# Reading a nanobody interface on a DUF982 protein, swap by swap

The surface this nanobody covers is mostly helical, a mix of hydrophobic, polar and charged side chains with a few loop residues alongside. It belongs to a DUF982 domain-containing protein from the Rhizobium/Agrobacterium group. Every structure and shift in binding here comes from computation, not measurement.

Target sequence: MEEKMHDRRITPSVPWRTPVYVRIGHGASEAINDAHEALHYLNVRWPTERGKKYTLACVTCANAVERRESAEVAREAFIAAAIEALILA

Starting nanobody: AVQLQASGGGFVQPGGSLRLSCAASGFTGSLVNMNWFRQAPGKEREFVSEIFLSTGATYYADSVKGRFTISRDNSKNTVYLQMNSLRAEDTATYYCAKLVLNRVTKTVSYYWGQGTQVTVSS

Modelled complex:
Amino acid sequence: MEEKMHDRRITPSVPWRTPVYVRIGHGASEAINDAHEALHYLNVRWPTERGKKYTLACVTCANAVERRESAEVAREAFIAAAIEALILA
Amino acid sequence: AVQLQASGGGFVQPGGSLRLSCAASGFTGSLVNMNWFRQAPGKEREFVSEIFLSTGATYYADSVKGRFTISRDNSKNTVYLQMNSLRAEDTATYYCAKLVLNRVTKTVSYYWGQGTQVTVSS
Repeated sequence: MEEKMHDRRITPSVPWRTPVYVRIGHGASEAINDAHEALHYLNVRWPTERGKKYTLACVTCANAVERRESAEVAREAFIAAAIEALILA
Repeated sequence: AVQLQASGGGFVQPGGSLRLSCAASGFTGSLVNMNWFRQAPGKEREFVSEIFLSTGATYYADSVKGRFTISRDNSKNTVYLQMNSLRAEDTATYYCAKLVLNRVTKTVSYYWGQGTQVTVSS
């Protein structure tokens, strides 16, 4: 650490070792490379049907963004949500 | 009580600038992100911009990229949208929204603020 209390720096997200590919509708698949992109997608792009895996993915990806969880655990949670939503490519 | 207060709207000529703000209060969970959406009469609400509060990562709709800048105040739960080079098509009610995580109850909540009107006209 990495104490920049007077100029609080935002720590970049850790990229996933392998992207997760998703597809909404009939378009090309989209690569999601880290928990930030995953949270953006969950918040802005996700289908209206949102189950328990969606909620877990939001929680887990938020934790990874805040460095309270490993990036790869967030990747697994995101995959589970994408399967639930039938958008995993 | 949870509140999001959007403000800073107004009338402006094409090419002008405005700065919107969204202040958050009453949240009991970690703040994950803040979003700006807009809605013109007769149209669906559309995404404008997003900032992730812990990392500063930002996203923009293609229609505003390069003209709008989202930012945060480190000393407050306040997010700003600097809108430059405004065009007639930017006329809309602008809303802020946020995803709030409650790690104790393991819940995720979406909160929408009151809108602020932006009108771009000669």

Numbering runs sequentially along each chain, with no antibody scheme. Each trial alters the running best, initially the starting nanobody, and is compared with it.

## p.Ala57Arg/p.Leu99Trp

What do larger side chains do in the binder's CDR2 and CDR3 loops? The starting design cannot be placed reliably on the target, so Ala57 and Leu99 have no assignable contacts.

The pair comes out ahead in the prediction and is kept. Arg57 hydrogen-bonds to target Ser13 and forms a salt bridge with Asp34, while Trp99 rests against target Leu39, Asn43 and Ala62. Charge pairing and burial may both help, but their effects cannot be separated.

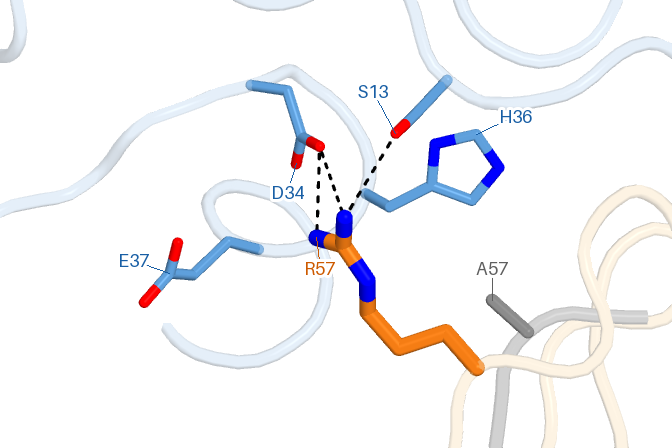
The p.Ala57Arg swap near target Ser13, Asp34, His36 and Glu37, with the old side chain gray, the new one orange and target residues blue. Only one of the repeated predictions is pictured each time, with dashes for its possible hydrogen bonds; only those that persist from model to model count as bonds in the text.

## p.Tyr59Thr

Binder Tyr59, in CDR2, lies against target Glu37 and His40. How does threonine compare?

It brings a large predicted loss and is dropped. The binder no longer has a dependable placement, suggesting that the ring helps seat it.

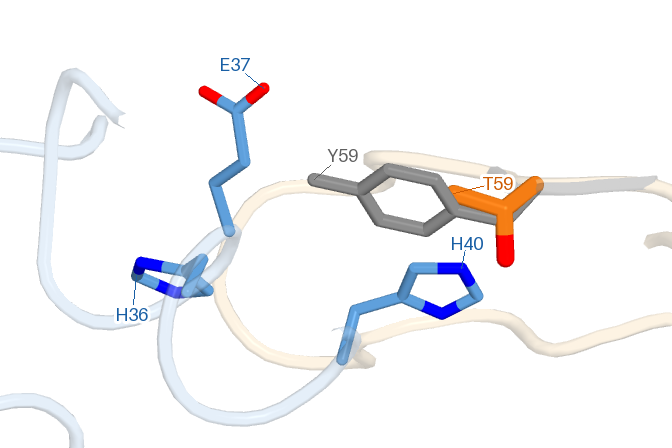
The p.Tyr59Thr variant laid onto the earlier design's pose, beside target His36, Glu37 and His40.

## p.Tyr110Arg

What if arginine replaces CDR3's Tyr110, which leans on target Asn43?

The swap is computed to be favorable and joins the running best. Arg110 hydrogen-bonds to both the side chain and backbone of Asn43, probably suiting this polar spot better than a ring. Binder Asn35 also gains a bond to Asn43, and binder Thr55 and Trp99 meet target Thr11 and Leu42, respectively.

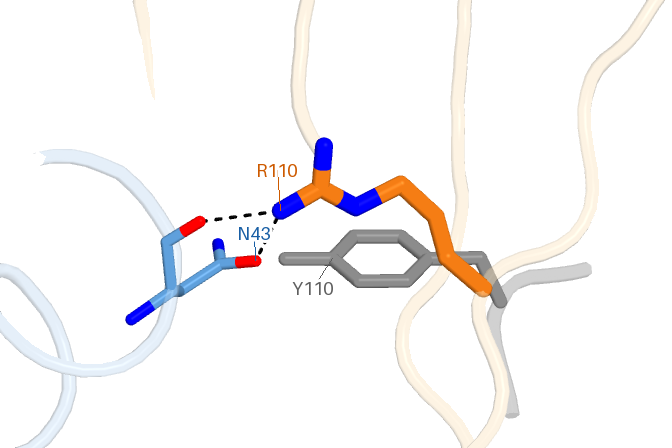
The p.Tyr110Arg swap beside target Asn43.

## p.Asn33Ile

In CDR1, Asn33 only grazes target Asn43. Does a hydrophobic replacement matter?

The result is a large predicted gain, carried forward. Ile33 merely brushes target Leu39 and Asn43, which hardly explains it. The effect may be indirect, since binder Leu31 now meets target Ala62 and Glu66, and binder Glu50 settles against target His40.

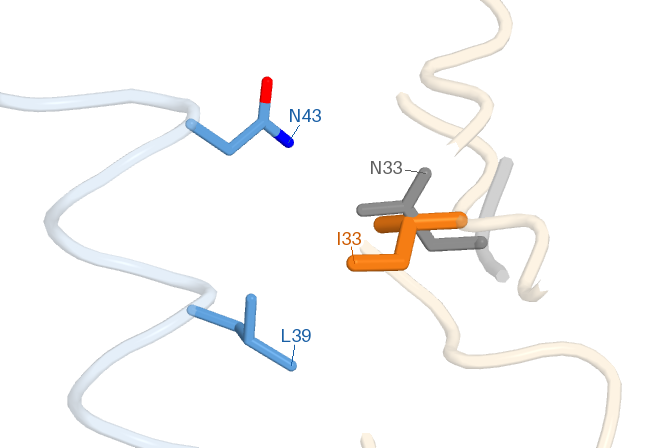
The p.Asn33Ile swap with target Leu39 and Asn43.

## p.Leu31Val

Can valine stand in for CDR1's Leu31, which nestles against target Ala62, Val65 and Glu66?

Valine comes out behind in the prediction, so leucine stays. Val31 makes no lasting contact, probably for lack of reach. Binder Ser54 also loses its bond to target Glu66, and binder Leu101 leaves target Cys58.

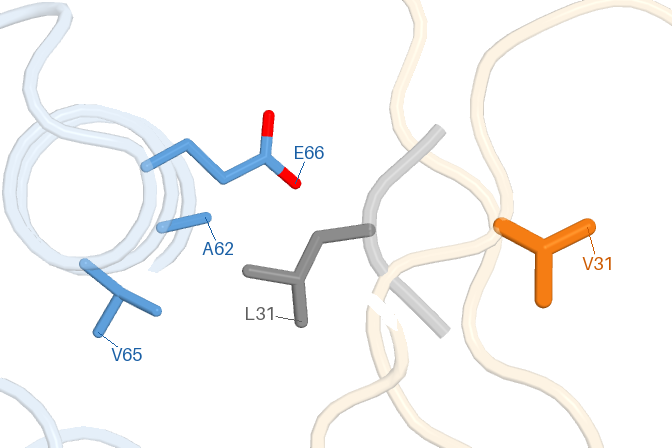
The p.Leu31Val swap facing target Ala62, Val65 and Glu66.

## p.Arg57Glu/p.Arg110Lys

Binder Arg57 pairs with target Asp34 and Glu37, bonds to Ser13 and touches His36. Binder Arg110 bonds to target Asn43, near the like charge of Arg50. What happens when both change?

The predicted loss is large, and both arginines remain. Glu57 retains only His36, Lys110 misses the Asn43 backbone, and binder Thr55 loses its backbone bond with target Thr11. Repulsion between Glu57 and the target's acids is plausible, though neither swap is isolated.

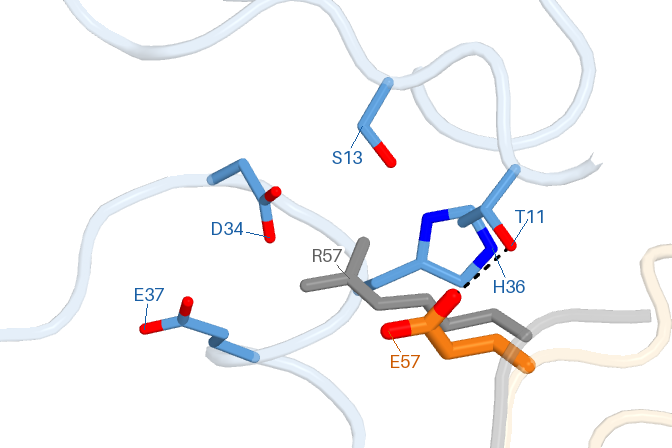
The p.Arg57Glu swap among target Thr11, Ser13, Asp34, His36 and Glu37.

## p.Gly56Met

What does adding a side chain do at CDR2's Gly56, which skims target Ile10?

It is computed to be unfavorable and is discarded. Met56 finds no steady partner. The contacts explain little, though the loop may need glycine's backbone freedom.

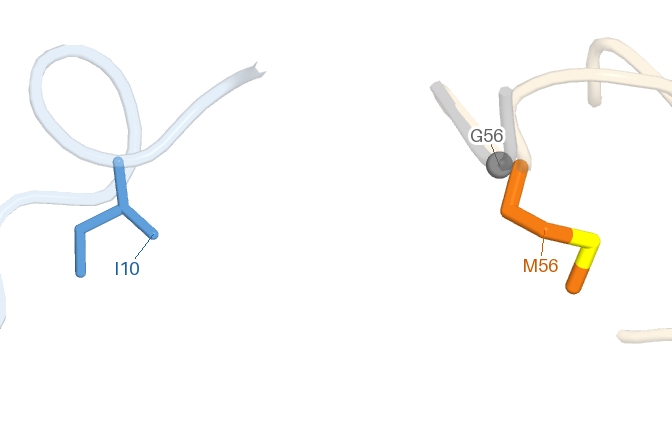
The p.Gly56Met swap near target Ile10.

## p.Trp99Phe

Binder Trp99 spans target Leu39, Leu42, Asn43 and Cys58. How does a smaller ring fare?

The prediction is about level, and tryptophan stays. Phe99 keeps only Asn43, so the broader contact seems dispensable here.

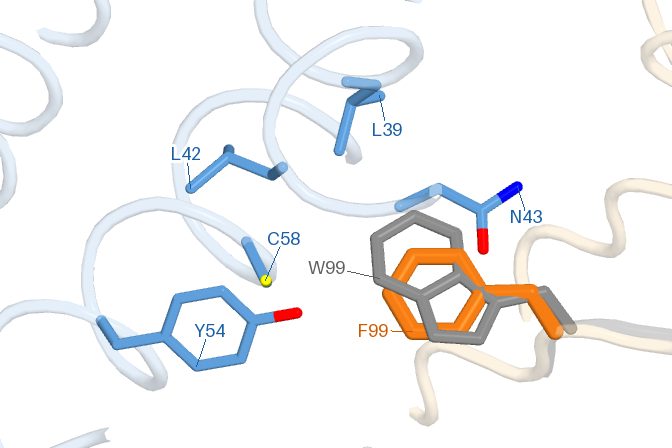
The p.Trp99Phe swap with target Leu39, Leu42, Asn43, Tyr54 and Cys58.

## p.Leu31Trp

What about more bulk where binder Leu31 meets target Ala62, Val65 and Glu66?

This gives a predicted loss and is set aside. Trp31 touches target Leu39 and Ala62 and bonds to Glu66, while binder Val108 reaches target Tyr54. However, binder Ser54 and Arg57 lose their bonds to target Glu66 and Ser13, perhaps because the big ring shifts the fit.

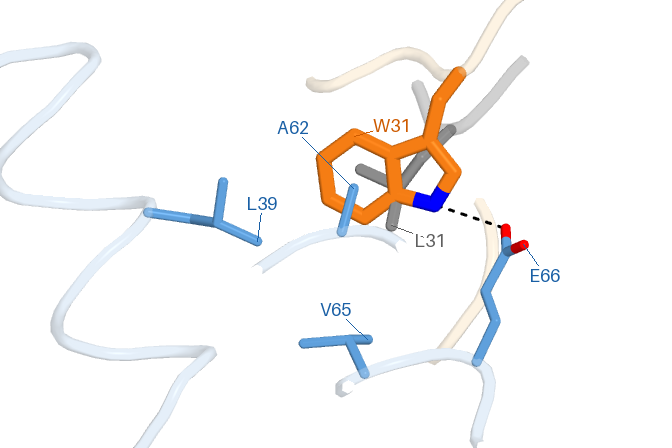
The p.Leu31Trp swap against target Leu39, Ala62, Val65 and Glu66.

## p.Tyr59Lys

Binder Tyr59 now lies along target His36, Glu37 and His40, bonding to the Glu37 backbone. Does a positive charge suit this place?

Lysine falls behind in the prediction and is not kept. It contacts only His40 and forms no salt bridge with Glu37. As with threonine, the likely cost is giving up tyrosine's broad ring and far-reaching hydroxyl.

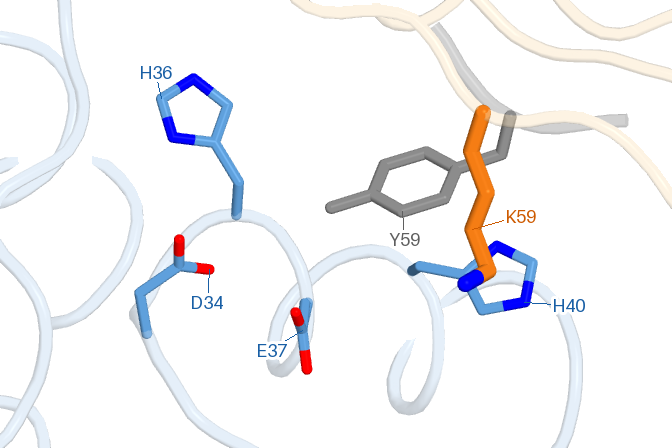
The p.Tyr59Lys swap beside target Asp34, His36, Glu37 and His40.

## p.Leu101His/p.Arg110Gly

In CDR3, Leu101 covers target Cys58 and Ala62, and Arg110 bonds to target Asn43. What follows from replacing both?

The pair is computed to be strongly unfavorable and is dropped. The binder's placement becomes uncertain, possibly because hydrophobic contact and hydrogen bonds are disturbed together. Neither swap can be blamed alone.

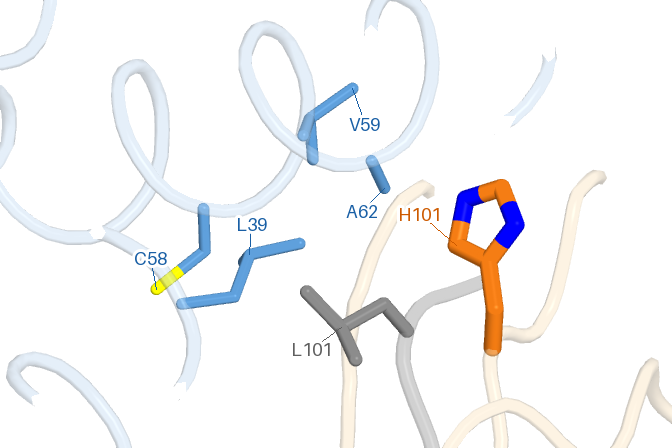
The p.Leu101His swap laid onto the earlier design's pose, near target Leu39, Cys58, Val59 and Ala62.

## p.Leu31Thr/p.Thr55Ser

Binder Leu31 contacts target Ala62, Val65 and Glu66, while CDR2's Thr55 touches and hydrogen-bonds to target Thr11 and His36. How do smaller residues compare?

They come out far behind in the prediction, leaving the running best unchanged. Thr31 has no stable contact, Ser55 holds only His36, and binder Arg57 loses target Ser13, although binder Phe52 gains target Val65. Reduced packing at either swapped position could be responsible.

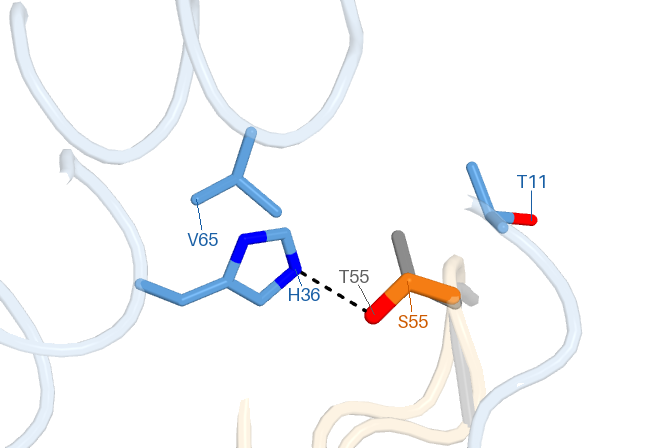
The p.Thr55Ser swap with target Thr11, His36 and Val65.

## p.Leu31Met

Can methionine take over from binder Leu31 against target Ala62, Val65 and Glu66?

Predicted binding is essentially unchanged, and leucine is retained. Met31 keeps Ala62 and Val65 and trades Glu66 for target Leu39. The site appears to accept hydrophobic side chains longer than valine but slimmer than tryptophan.

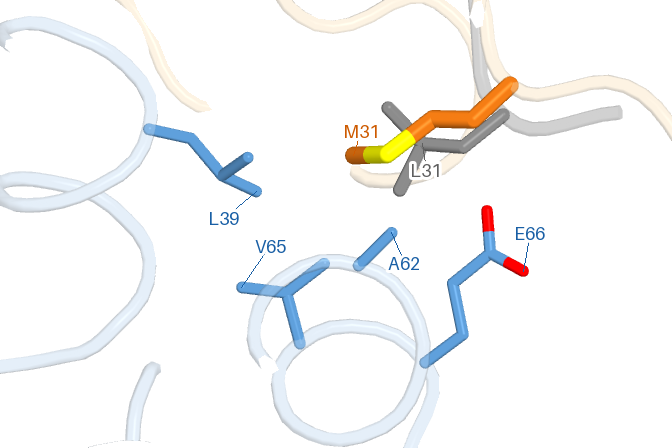
The p.Leu31Met swap facing target Leu39, Ala62, Val65 and Glu66.

## p.Arg110Val

Binder Arg110 bonds to target Asn43 but sits near positively charged target Arg50. What does a small, neutral residue do?

The answer is a predicted loss, so arginine stays. Val110 makes no persistent contact, binder Leu31 and Ser54 lose target Glu66, and binder Trp99 loses target Leu39. Arginine's hydrogen bonds apparently outweigh any repulsion.

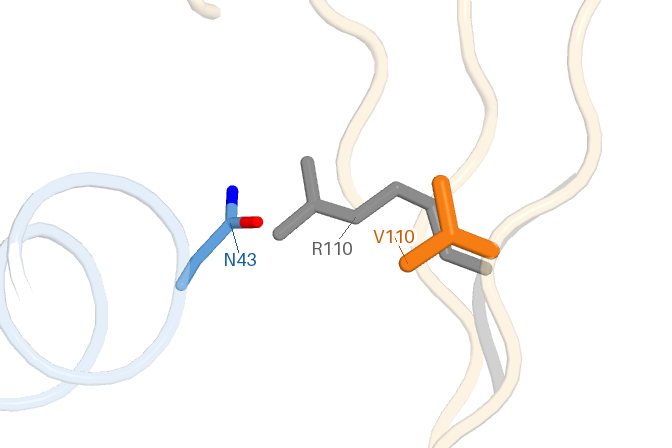
The p.Arg110Val swap near target Asn43.

## p.Ser54Tyr

CDR2's Ser54 hydrogen-bonds to target Glu66. What if its hydroxyl sits on a ring instead?

The swap is computed to be unfavorable and is left out. Tyr54 only brushes Glu66, and binder Thr55 loses its backbone bond with target Thr11. The added bulk may displace the loop.

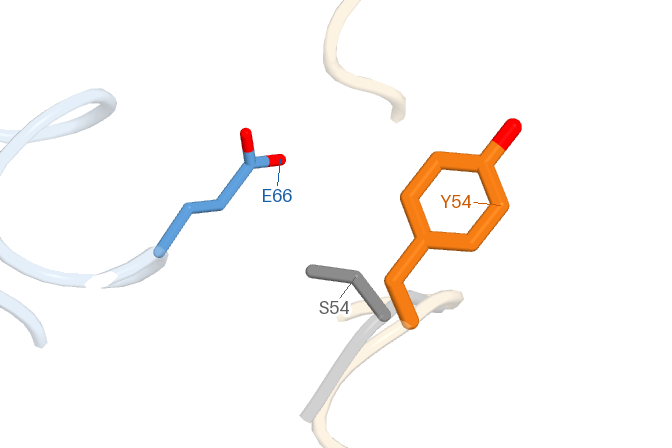
The p.Ser54Tyr swap beside target Glu66.

## p.Leu31Val/p.Ser54Gly

Binder Leu31 and Ser54 both engage target Glu66, and the leucine also meets Ala62 and Val65. What comes of trimming both?

The variant comes out behind in the prediction and is not adopted. Val31 holds only Ala62, Gly54 has no steady partner, and binder Arg57 and Leu101 lose target Ser13 and Cys58, respectively. Valine alone also gives a predicted loss, so glycine's share is unclear.

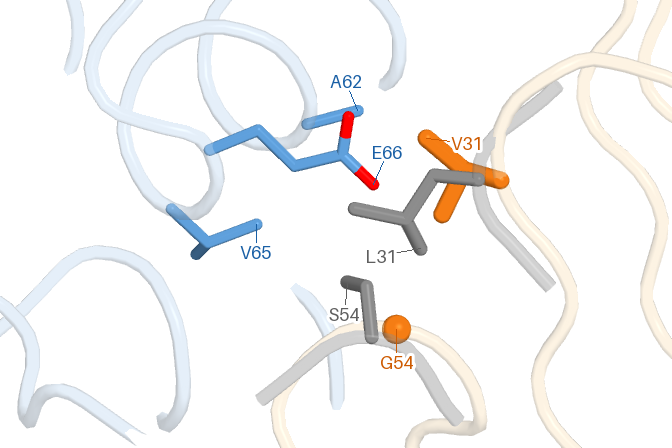
The p.Leu31Val/p.Ser54Gly swaps with target Ala62, Val65 and Glu66.

## p.Arg103Leu

CDR3's Arg103 forms a salt bridge with target Glu66 and touches Asn63 and the like-charged Arg68. How does leucine fare here?

It yields a predicted gain and is kept. Leu103 lies against target Ala62, Asn63 and Glu66. This packing, with relief from repulsion by Arg68, probably more than repays the lost salt bridge.

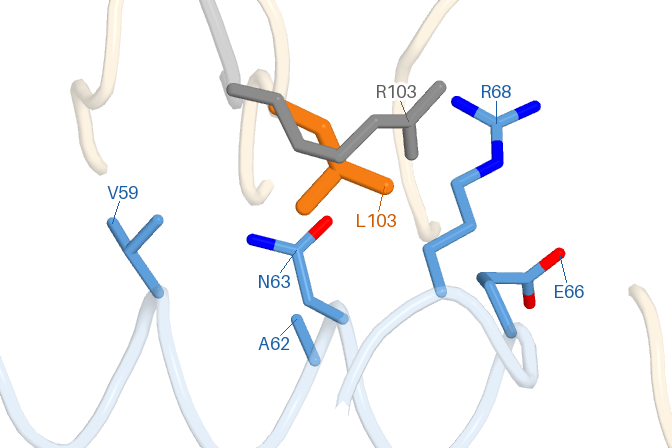
The p.Arg103Leu swap among target Val59, Ala62, Asn63, Glu66 and Arg68.

## What this target wants from a binder

The overall best carries p.Asn33Ile/p.Ala57Arg/p.Leu99Trp/p.Arg103Leu/p.Tyr110Arg. It comes out far ahead of the start in the prediction, with a confidently modelled interface.

Its sequence: AVQLQASGGGFVQPGGSLRLSCAASGFTGSLVIMNWFRQAPGKEREFVSEIFLSTGRTYYADSVKGRFTISRDNSKNTVYLQMNSLRAEDTATYYCAKWVLNLVTKTVSRYWGQGTQVTVSS

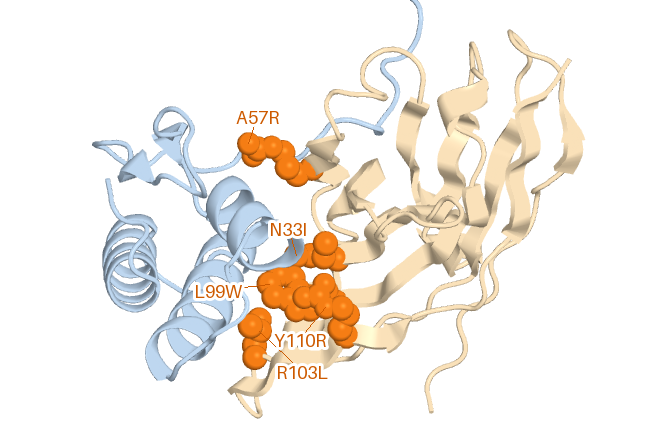
The whole final complex, with the target pale blue, the binder pale orange and side chains that differ from the start as orange spheres.

In CDR2, the predictions favor positive Arg57 beside target Asp34 and Glu37, and aromatic Tyr59 along target His36 and His40. Small hydrogen-bonding residues, Ser54 and Thr55, engage target Glu66 and Thr11, with glycine preferred to methionine at binder position 56. Target Asn43 is a polar hub, served by binder Asn35, Glu50 and Arg110.

Elsewhere, the predictions favor hydrophobic binder residues: leucine or methionine at 31, isoleucine at 33, tryptophan or phenylalanine at 99, and leucine at 103. Binder Leu101 covers target Cys58 and Ala62, and framework Phe37 and Phe47 cover target Val44, though none of these is tested alone.

The predictions argue against short or very bulky residues at binder position 31, a large ring at 54, and giving up the ring at 59 or the hydrogen bonds at 110. An acid at 57 is probably also best avoided, though that evidence comes from a paired swap.